The target is a PadR family transcriptional regulator from a Theionarchaea archaeon: MTYNIVNPTIPFRAKARNETETGHKNREKTGDDRVEEERTERDPKFEKSLISGIISLVLLSIISTSREPLYGYLIWKKMETRENGNVTLKQGTIYPVLRMLQKEGLLESKIRASDSGPARRYYWITAKGEATLKIWKESWYSARDFVEKILGGETNE

The starting design is a 64-residue minibinder: SEAEELLREMQKVYRRLADRGHELVEEIEAGNGTEEKEEELDAILEATDYLDYLIYLYKKAQSQ

Predicted starting complex, target first:
């Protein structure tokens, strides 16, 4: 994202969605350049609420995309990394979700000892989990599109 | 310093939990498991993961 050298009072309607049509989904559009508008205030409580509502999808997806089985800290670490270091959920909050996913047959786990560190409980996704994840992704995309229409679309004047 | 002492204590607990966890795994795999030992092992594994998390956050805060 390049800085805008300008930003006097501009854009009455800088509908930022029409960015590069070159396939870039500029949802992570870089902020303004010159007159640094402070879009910086965060509402961690609201953010926690959002991620909590989709945590099963997030955890299942993280585990599915890993080439190796993962233990709880690593699962959380991958989530934290993909949030660019923002720690929205505490590590301990994932264990009830992992247990539920396993109880429903979407994950399996096994305890493995290690010579170089503690024994750990490693998780991996099952075939049922992969199928379920595919369905959940479609539900998520549908929900995302709906929300975007409400928030950024021109629903009415 | 107090920060260094706290980290050192967390690492000591971490090592003790790891040692106990390995003992329990060995006992259970050898056929000497009990429901109590399995419950203890589950608690140790979660505590070990949580200490990883705390140590990571603590070190991250110190490096800022």
């Amino acid at each position: 994202m390049t800085y805008n050298i300008v930003n006097p009072t501009i854009p009455f309607r800088a509908k930022a969605r029409n960015e590069t049509e070159t396939g870039h989904k500029n949802r992570e559009k870089t902020g303004d350049d010159r007159v640094e508008e402070e879009r910086t205030e965060r509402d961690p409580k609201f953010e926690k609420s959002l991620i909590s509502g989709i945590i099963s999808l997030v955890l299942l997806s993280i585990i599915s995309t890993s080439r190796e089985p993962l233990y709880g800290y690593l699962i959380w670490k991958k989530m934290e990394t993909r949030e660019n270091g923002n720690v929205t959920l505490k590590q301990g909050t994932i264990y009830p979700v992992l247990r539920m996913l396993q109880k429903e047959g979407l994950l399996e786990s096994k305890i493995r000892a290690s010579d170089s560190g503690p024994a750990r409980r490693y998780y991996w996704i099952t075939a049922k989990g992969e199928a379920t994840l595919k369905i959940w992704k479609e539900s998520w995309y549908s929900a995302r599109d709906f929300v975007e229409k409400i928030l950024g679309g021109e629903t009415n004047e | 310093s107090e920060a260094e002492e706290l980290l050192r204590e967390m690492q000591k607990v971490y090592r003790r939990l790891a040692d106990r966890g390995h003992e329990l795994v060995e006992e259970i795999e050898a056929g000497n498991g009990t429901e109590e030992k399995e419950e203890e092992l589950d608690a140790i594994l979660e505590a070990t993961d949580y200490l990883d998390y705390l140590i990571y956050l603590y070190k991250k805060a110190q490096s800022q």

The site has a helical part, including the target's G72, Y73, W76, K77, E80, Q91, Y95 and R99, and a pair of strands bearing I111, R120 and R121, joined by a loop through P118. The binder's second helix runs across both parts, while its first meets the loop. No affinities were measured here, so every structure and outcome is a prediction.

Round 1 changes Y to L at position 14, L to Y at 45 and D to V at 52. Y14 hydrogen-bonds to the target's R120, L45 rests against I111, A119 and R120, and D52 forms a salt bridge with R120. Predicted binding is greatly diminished, and no reliable pose emerges. Disturbing three partners of one arginine at once may be too much.

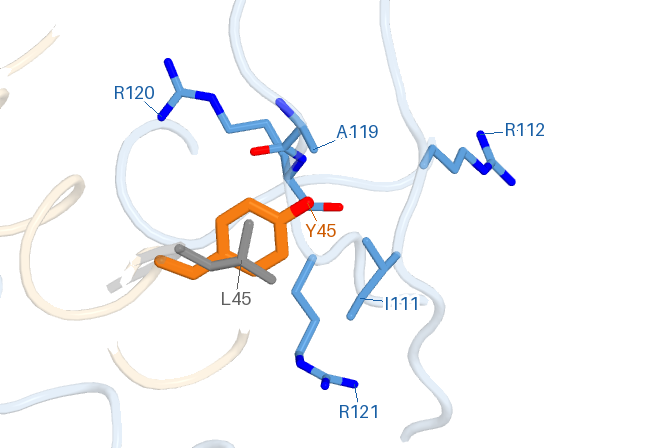
L to Y at 45 is overlaid near I111, A119 and R120, with old side chains gray, new ones orange and target residues blue. Here and below, any dashes link polar atoms that lie close in one sampled model; the text goes by what most predictions agree on, which may be fewer bonds.

Round 2 changes Y to S at position 50 and K to L at 60. Y50 grazes the target's Q91 and G92, and K60 pairs with E80. The modelled interface is plausibly less stable. S50 gains a hydrogen bond to Q91, but L60 finds no partner, so the lost salt bridge may outweigh the gain.

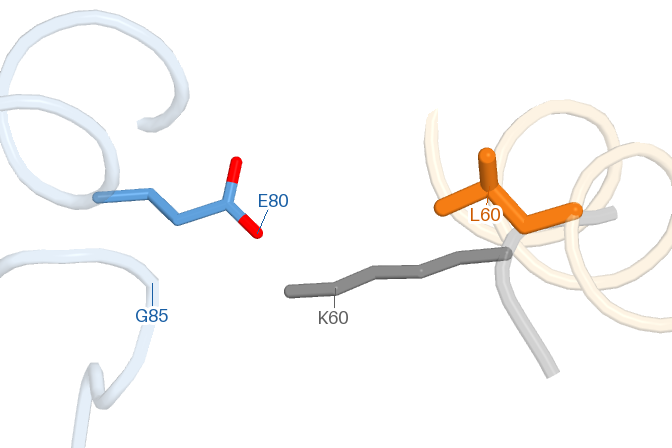
K to L at 60, near the target's E80 and G85.

Round 3 changes L to W at position 45, D to L at 49 and Y to T at 53. L45 sits on the strands, and Y53 against the target's Y73, W76, K90 and Q91. D49 hydrogen-bonds to Y95 and the G72 backbone and pairs with R120. Predicted affinity seems far lower than the incumbent's, with no dependable pose. Leucine cannot make D49's polar bonds, though the other changes may also contribute.

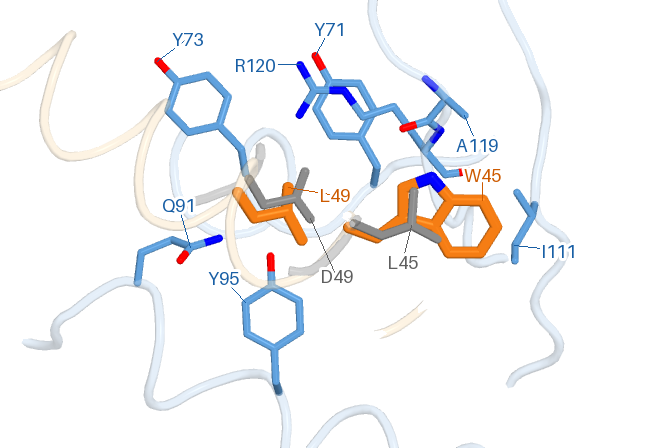
D to L at 49 and L to W at 45, overlaid near the target's Y73, Y95, I111 and R120.

Round 4 changes E to R at position 46, Y to I at 50 and Y to F at 53. E46 lies on the target's Y95 and pairs with R99, Y50 skims Q91, and Y53 leans on Y73 and W76. Computed binding is much lower, and the complex cannot be placed with confidence. I suspect the charge reversal, which would turn attraction to R99 into repulsion.

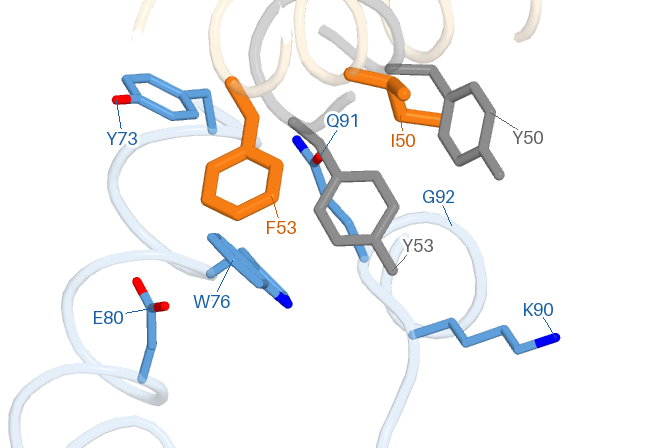
Y to F at 53 and Y to I at 50, near the target's Y73, W76, Q91 and G92.

Round 5 changes Y to K at position 14 and L to Q at 45, replacing residues that contact the target's P118 and I111 respectively, as well as R120. The affinity prediction shows no real departure from the incumbent, which stays. K14 brings positive charge near R120, and the binder's H22 loses some loop contacts. Q45, however, hydrogen-bonds to the R121 backbone, perhaps compensating.

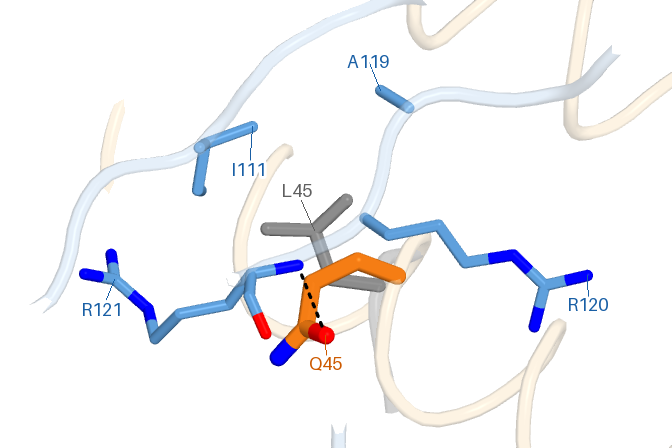
L to Q at 45, beside the target's I111, A119, R120 and R121.

Round 6 examines V to A at position 13, a first-helix residue with no lasting target contact. Predicted binding is enhanced, and this variant becomes the incumbent. A13 makes no contact either, so the interface offers no explanation. Alanine's greater preference for helices is one possibility.

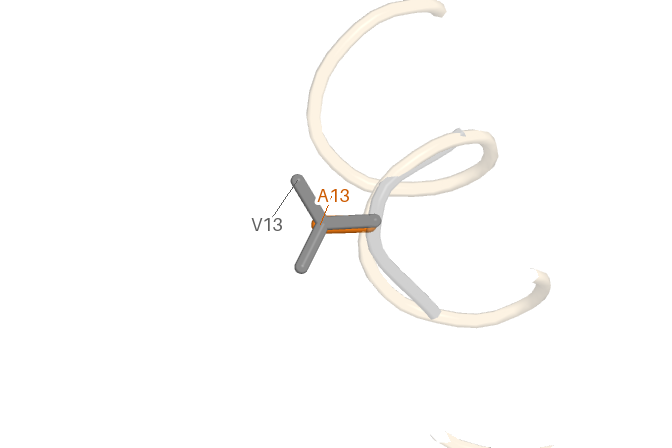
V to A at 13, with no target residue close enough to draw.

Round 7 changes D to M at position 49, D to L at 52 and Y to W at 56. Both aspartates pair with the target's R120, while Y56 lies against Y73, W76 and K77 and hydrogen-bonds to E80. The computed interface is plausibly far less stable, and no convincing pose is found. R120 would lose both counter-charges, and tryptophan may fit poorly in tyrosine's place.

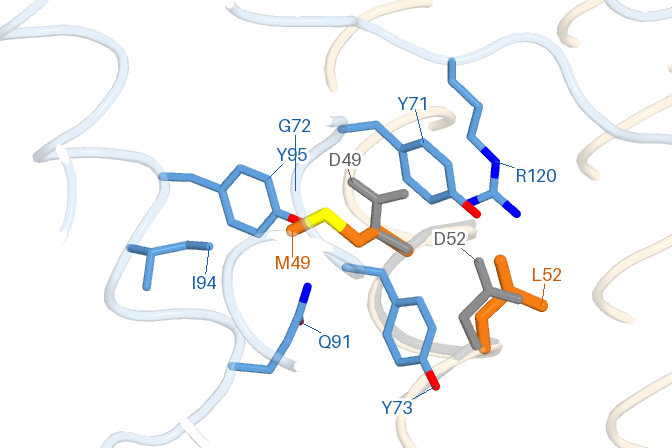
D to M at 49 and D to L at 52, overlaid near the target's G72, Y73, Y95 and R120.

Round 8 changes R to E at position 16, H to N at 22 and E to R at 26. Only H22 engages the target, covering P118 and A119 and hydrogen-bonding to the G117 and A119 backbone. Predicted affinity appears higher, and all three changes carry forward. N22 bonds to the backbone of S114, G117 and A119, and both it and the binder's V25 touch A113. A compact amide may suit this loop, though its contribution is not isolated.

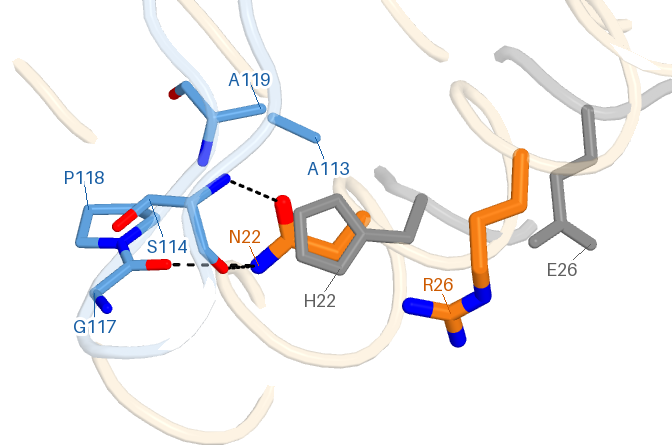
H to N at 22 and E to R at 26, by the target's loop from A113 to A119.

Round 9 changes Y to F at position 14, L to N at 45 and A to V at 61. Y14 bonds to the target's R120, L45 rests on I111, A119 and R120, and A61 is clear of the target. Modelled binding is much lower. The pose shifts, F14 moves onto S116 and G117, N45 hardly makes contact, and N22 loses two backbone bonds. Since glutamine was tolerated at 45, short reach seems a likelier problem than polarity.

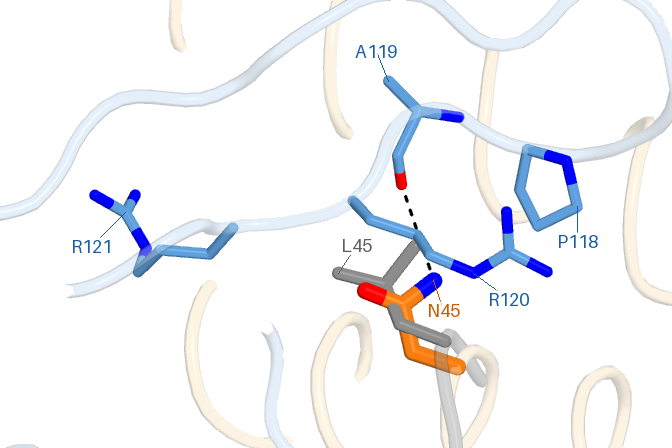
L to N at 45, near the target's P118, A119, R120 and R121.

Round 10 changes D to P at position 42 and Y to R at 56. D42 pairs with the target's R121, and Y56 spans Y73, W76, K77 and E80. The affinity prediction is a steep decline. P42 gives up the salt bridge and may distort the helix. R56 pairs with E80, but loses the W76 contact and sits near the like charge of K77.

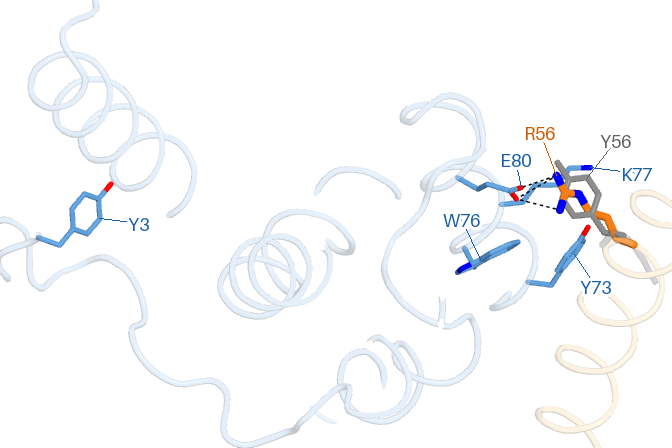
Y to R at 56, among the target's Y73, W76, K77 and E80.

Round 11 examines Y to F at position 53 and K to R at 60. In the incumbent, Y53 contacts the target's Y73, W76 and Q91, and K60 only brushes E80. Predicted binding is essentially unaffected, and neither change is kept. F53 holds Y73 and W76 and reaches K77, E80 and V87, while R60 pairs with E80, though some loop contacts go. The hydroxyl at 53 looks dispensable, which points to the other changes in round 4.

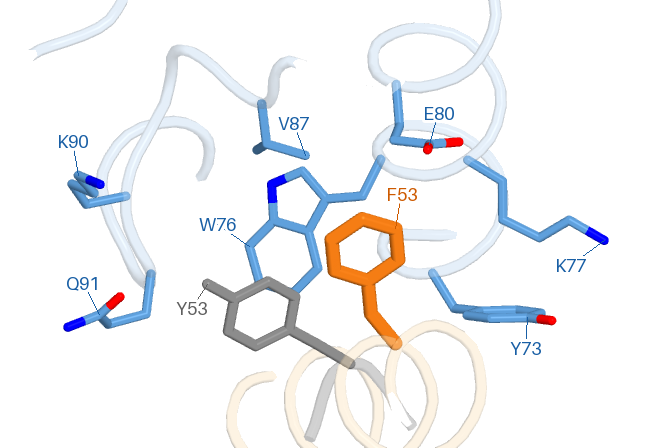
Y to F at 53, with the target's Y73, W76, K77, E80 and V87.

Round 12 changes D to S at position 49 and K to A at 60. D49 links the target's G72, Y95 and R120, while K60 lightly touches E80. The predicted interface is plausibly much less stable. S49 keeps a bond to Y95 and its backbone bonds to Q91, but G72 and R120 are lost, and A60 touches nothing. Serine is probably too short to bridge the site.

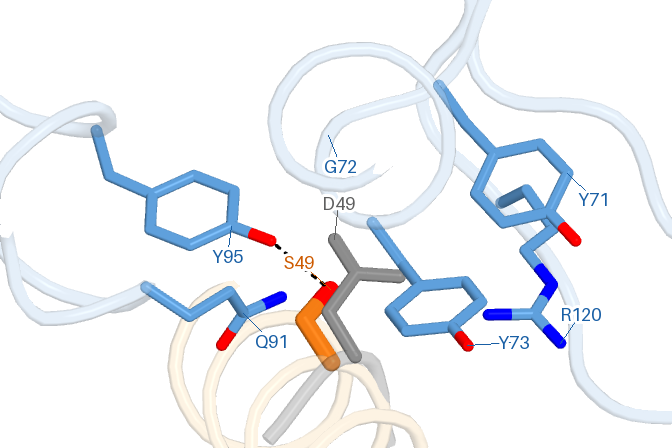
D to S at 49, near the target's G72, Q91, Y95 and R120.

Round 13 changes D to V at position 19 and Y to E at 50. D19 has no stable target contact, and Y50 just reaches Q91. Computed affinity is seemingly higher, making this the new incumbent. V19 stays off the target, E50 only grazes Q91 and G92, and N22 loses its A119 bond, so the contacts do not account for the gain.

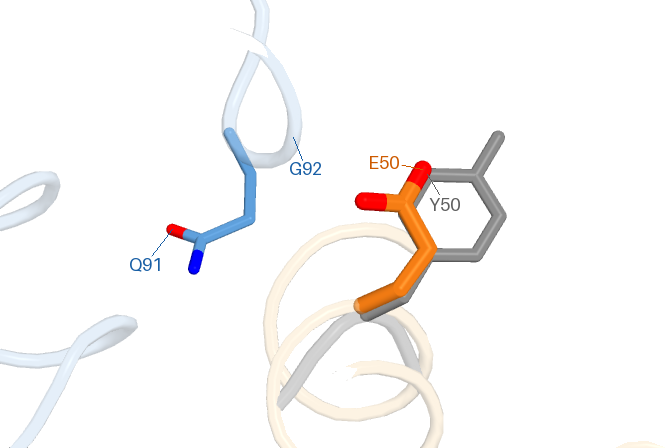
Y to E at 50, beside the target's Q91 and G92.

Round 14 changes G to P at position 21 and Y to K at 56. G21 lies at the edge of the target's A119, and Y56 covers Y73, W76, K77 and E80. Predicted binding is far lower, with no trustworthy pose. Proline could kink the first helix, and lysine would swap a broad ring for positive charge beside K77.

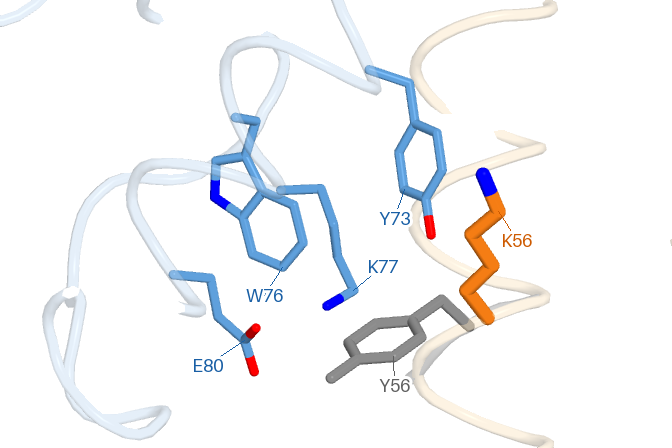
Y to K at 56, overlaid near the target's Y73, W76, K77 and E80.

Round 15 changes D to S at position 42 and Y to P at 53, replacing the partner of the target's R121 and a ring against Y73, W76, K90 and Q91. Predicted affinity declines sharply. S42 makes no contact. P53 still touches three of those residues, but the binder's Y56 loses E80, suggesting that proline disturbs the helix nearby.

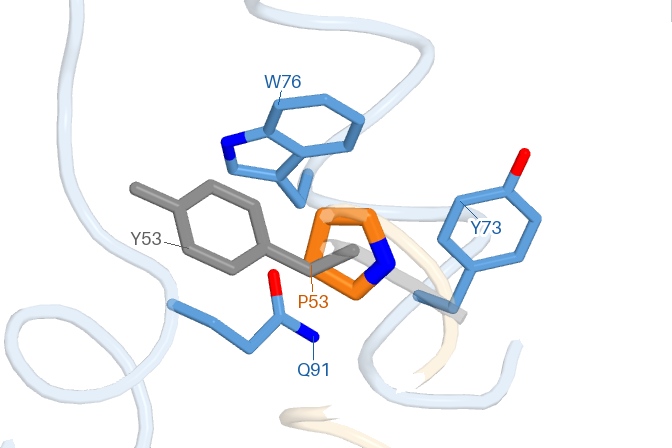
Y to P at 53, near the target's Y73, W76 and Q91.

Round 16 examines E to R at position 16, restoring the original residue at a spot away from the target. Modelled binding is about the same, and E16 stays. R16 makes no contact either, so this position probably contributed little in round 8.

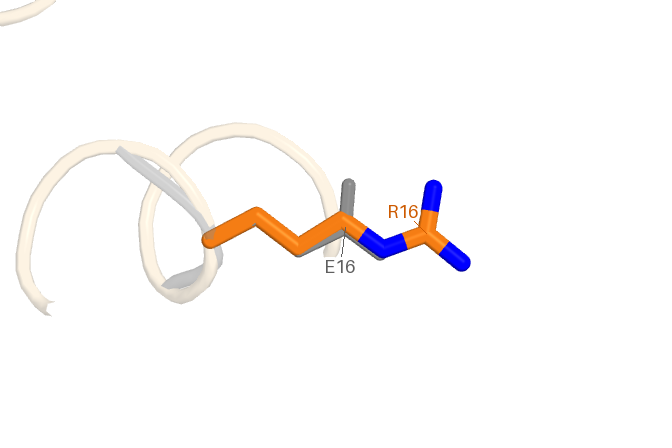
E to R at 16, with no target residue within drawing range.

Round 17 changes D to N at position 49, where the aspartate bonds to the target's G72, Y95 and R120. The modelled interface is plausibly as stable as before, and D49 is retained. N49 hydrogen-bonds to Y95, R120 and the Y73 backbone. Shape and hydrogen bonding thus seem to matter more here than charge, consistent with the declines involving leucine, methionine and serine.

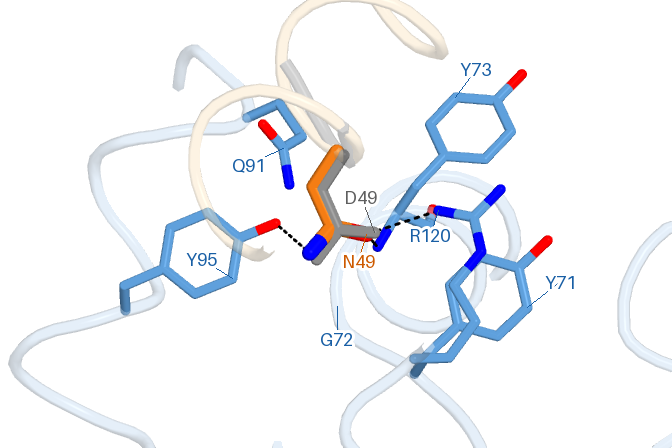
D to N at 49, among the target's G72, Y73, Y95 and R120.

Round 18 changes L to M at position 41 and L to E at 45. Both leucines rest on the target's I111, and L45 also on A119 and R120. Affinity is predicted to be much lower. M41 keeps I111 and E45 pairs with R120, but the pose shifts, and the binder loses the bonds from Y14 to R120 and D49 to G72. The new salt bridge may come at the expense of the existing network.

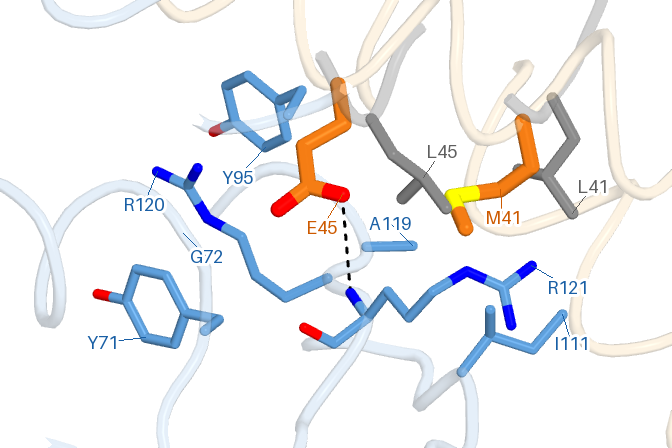
L to E at 45 and L to M at 41, near the target's I111, A119, R120 and R121.

Round 19 changes N to D at position 22, T to Y at 48 and L to F at 57. N22 bonds to the target's S114 and G117 backbone, T48 touches P118, and L57 skims W76. Computed binding is far lower. Y48 and F57 make more contact, but the pose moves and D22 lets go of the loop. Aspartate cannot donate side-chain hydrogen bonds as asparagine and histidine can, and the new rings may push the binder aside.

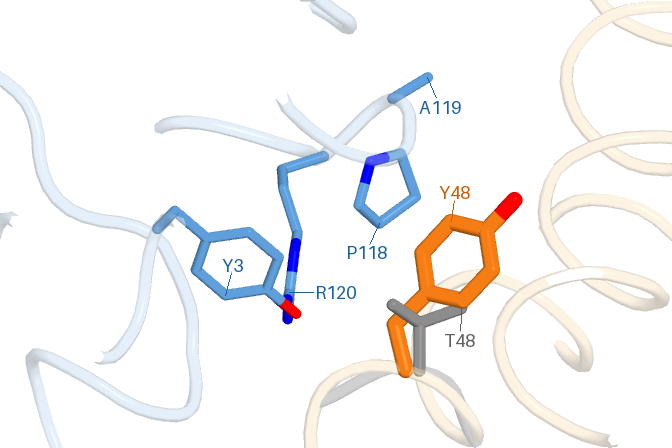
T to Y at 48, against the target's P118, A119 and R120.

The best design is the one from round 13, carrying A13, E16, V19, N22, R26 and E50. It has a confidently modelled interface and is predicted to bind far better than the start: SEAEELLREMQKAYRELAVRGNELVREIEAGNGTEEKEEELDAILEATDELDYLIYLYKKAQSQ

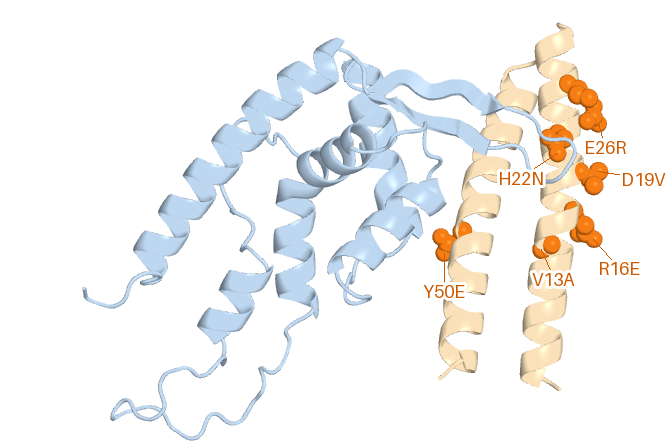
The final complex, with the target pale blue, the binder pale orange and side chains that differ from the start as orange spheres.

For this target, the predictions favor a polar center on an unbroken second helix. The binder's position 49 takes aspartate or asparagine to link Y95, R120 and the backbone around G72. Acids at 42, 46 and 52 meet the target's R121, R99 and R120, and lysine or arginine at 60 meets E80. Against Y73 and W76, the favored residues are tyrosine or phenylalanine at 53 and tyrosine at 56. Leucines at 41 and 45 cover I111, with glutamine tolerated at 45, and asparagine at 22 holds the loop backbone.

The predictions disfavor helical prolines, hydrophobic replacements for the central aspartates, positive charge at 46 or 56, and large rings at 45 or 48, though each was tried only alongside other changes. Most of the retained changes make little or no target contact, so positions outside the interface also deserve attention once these anchors are in place.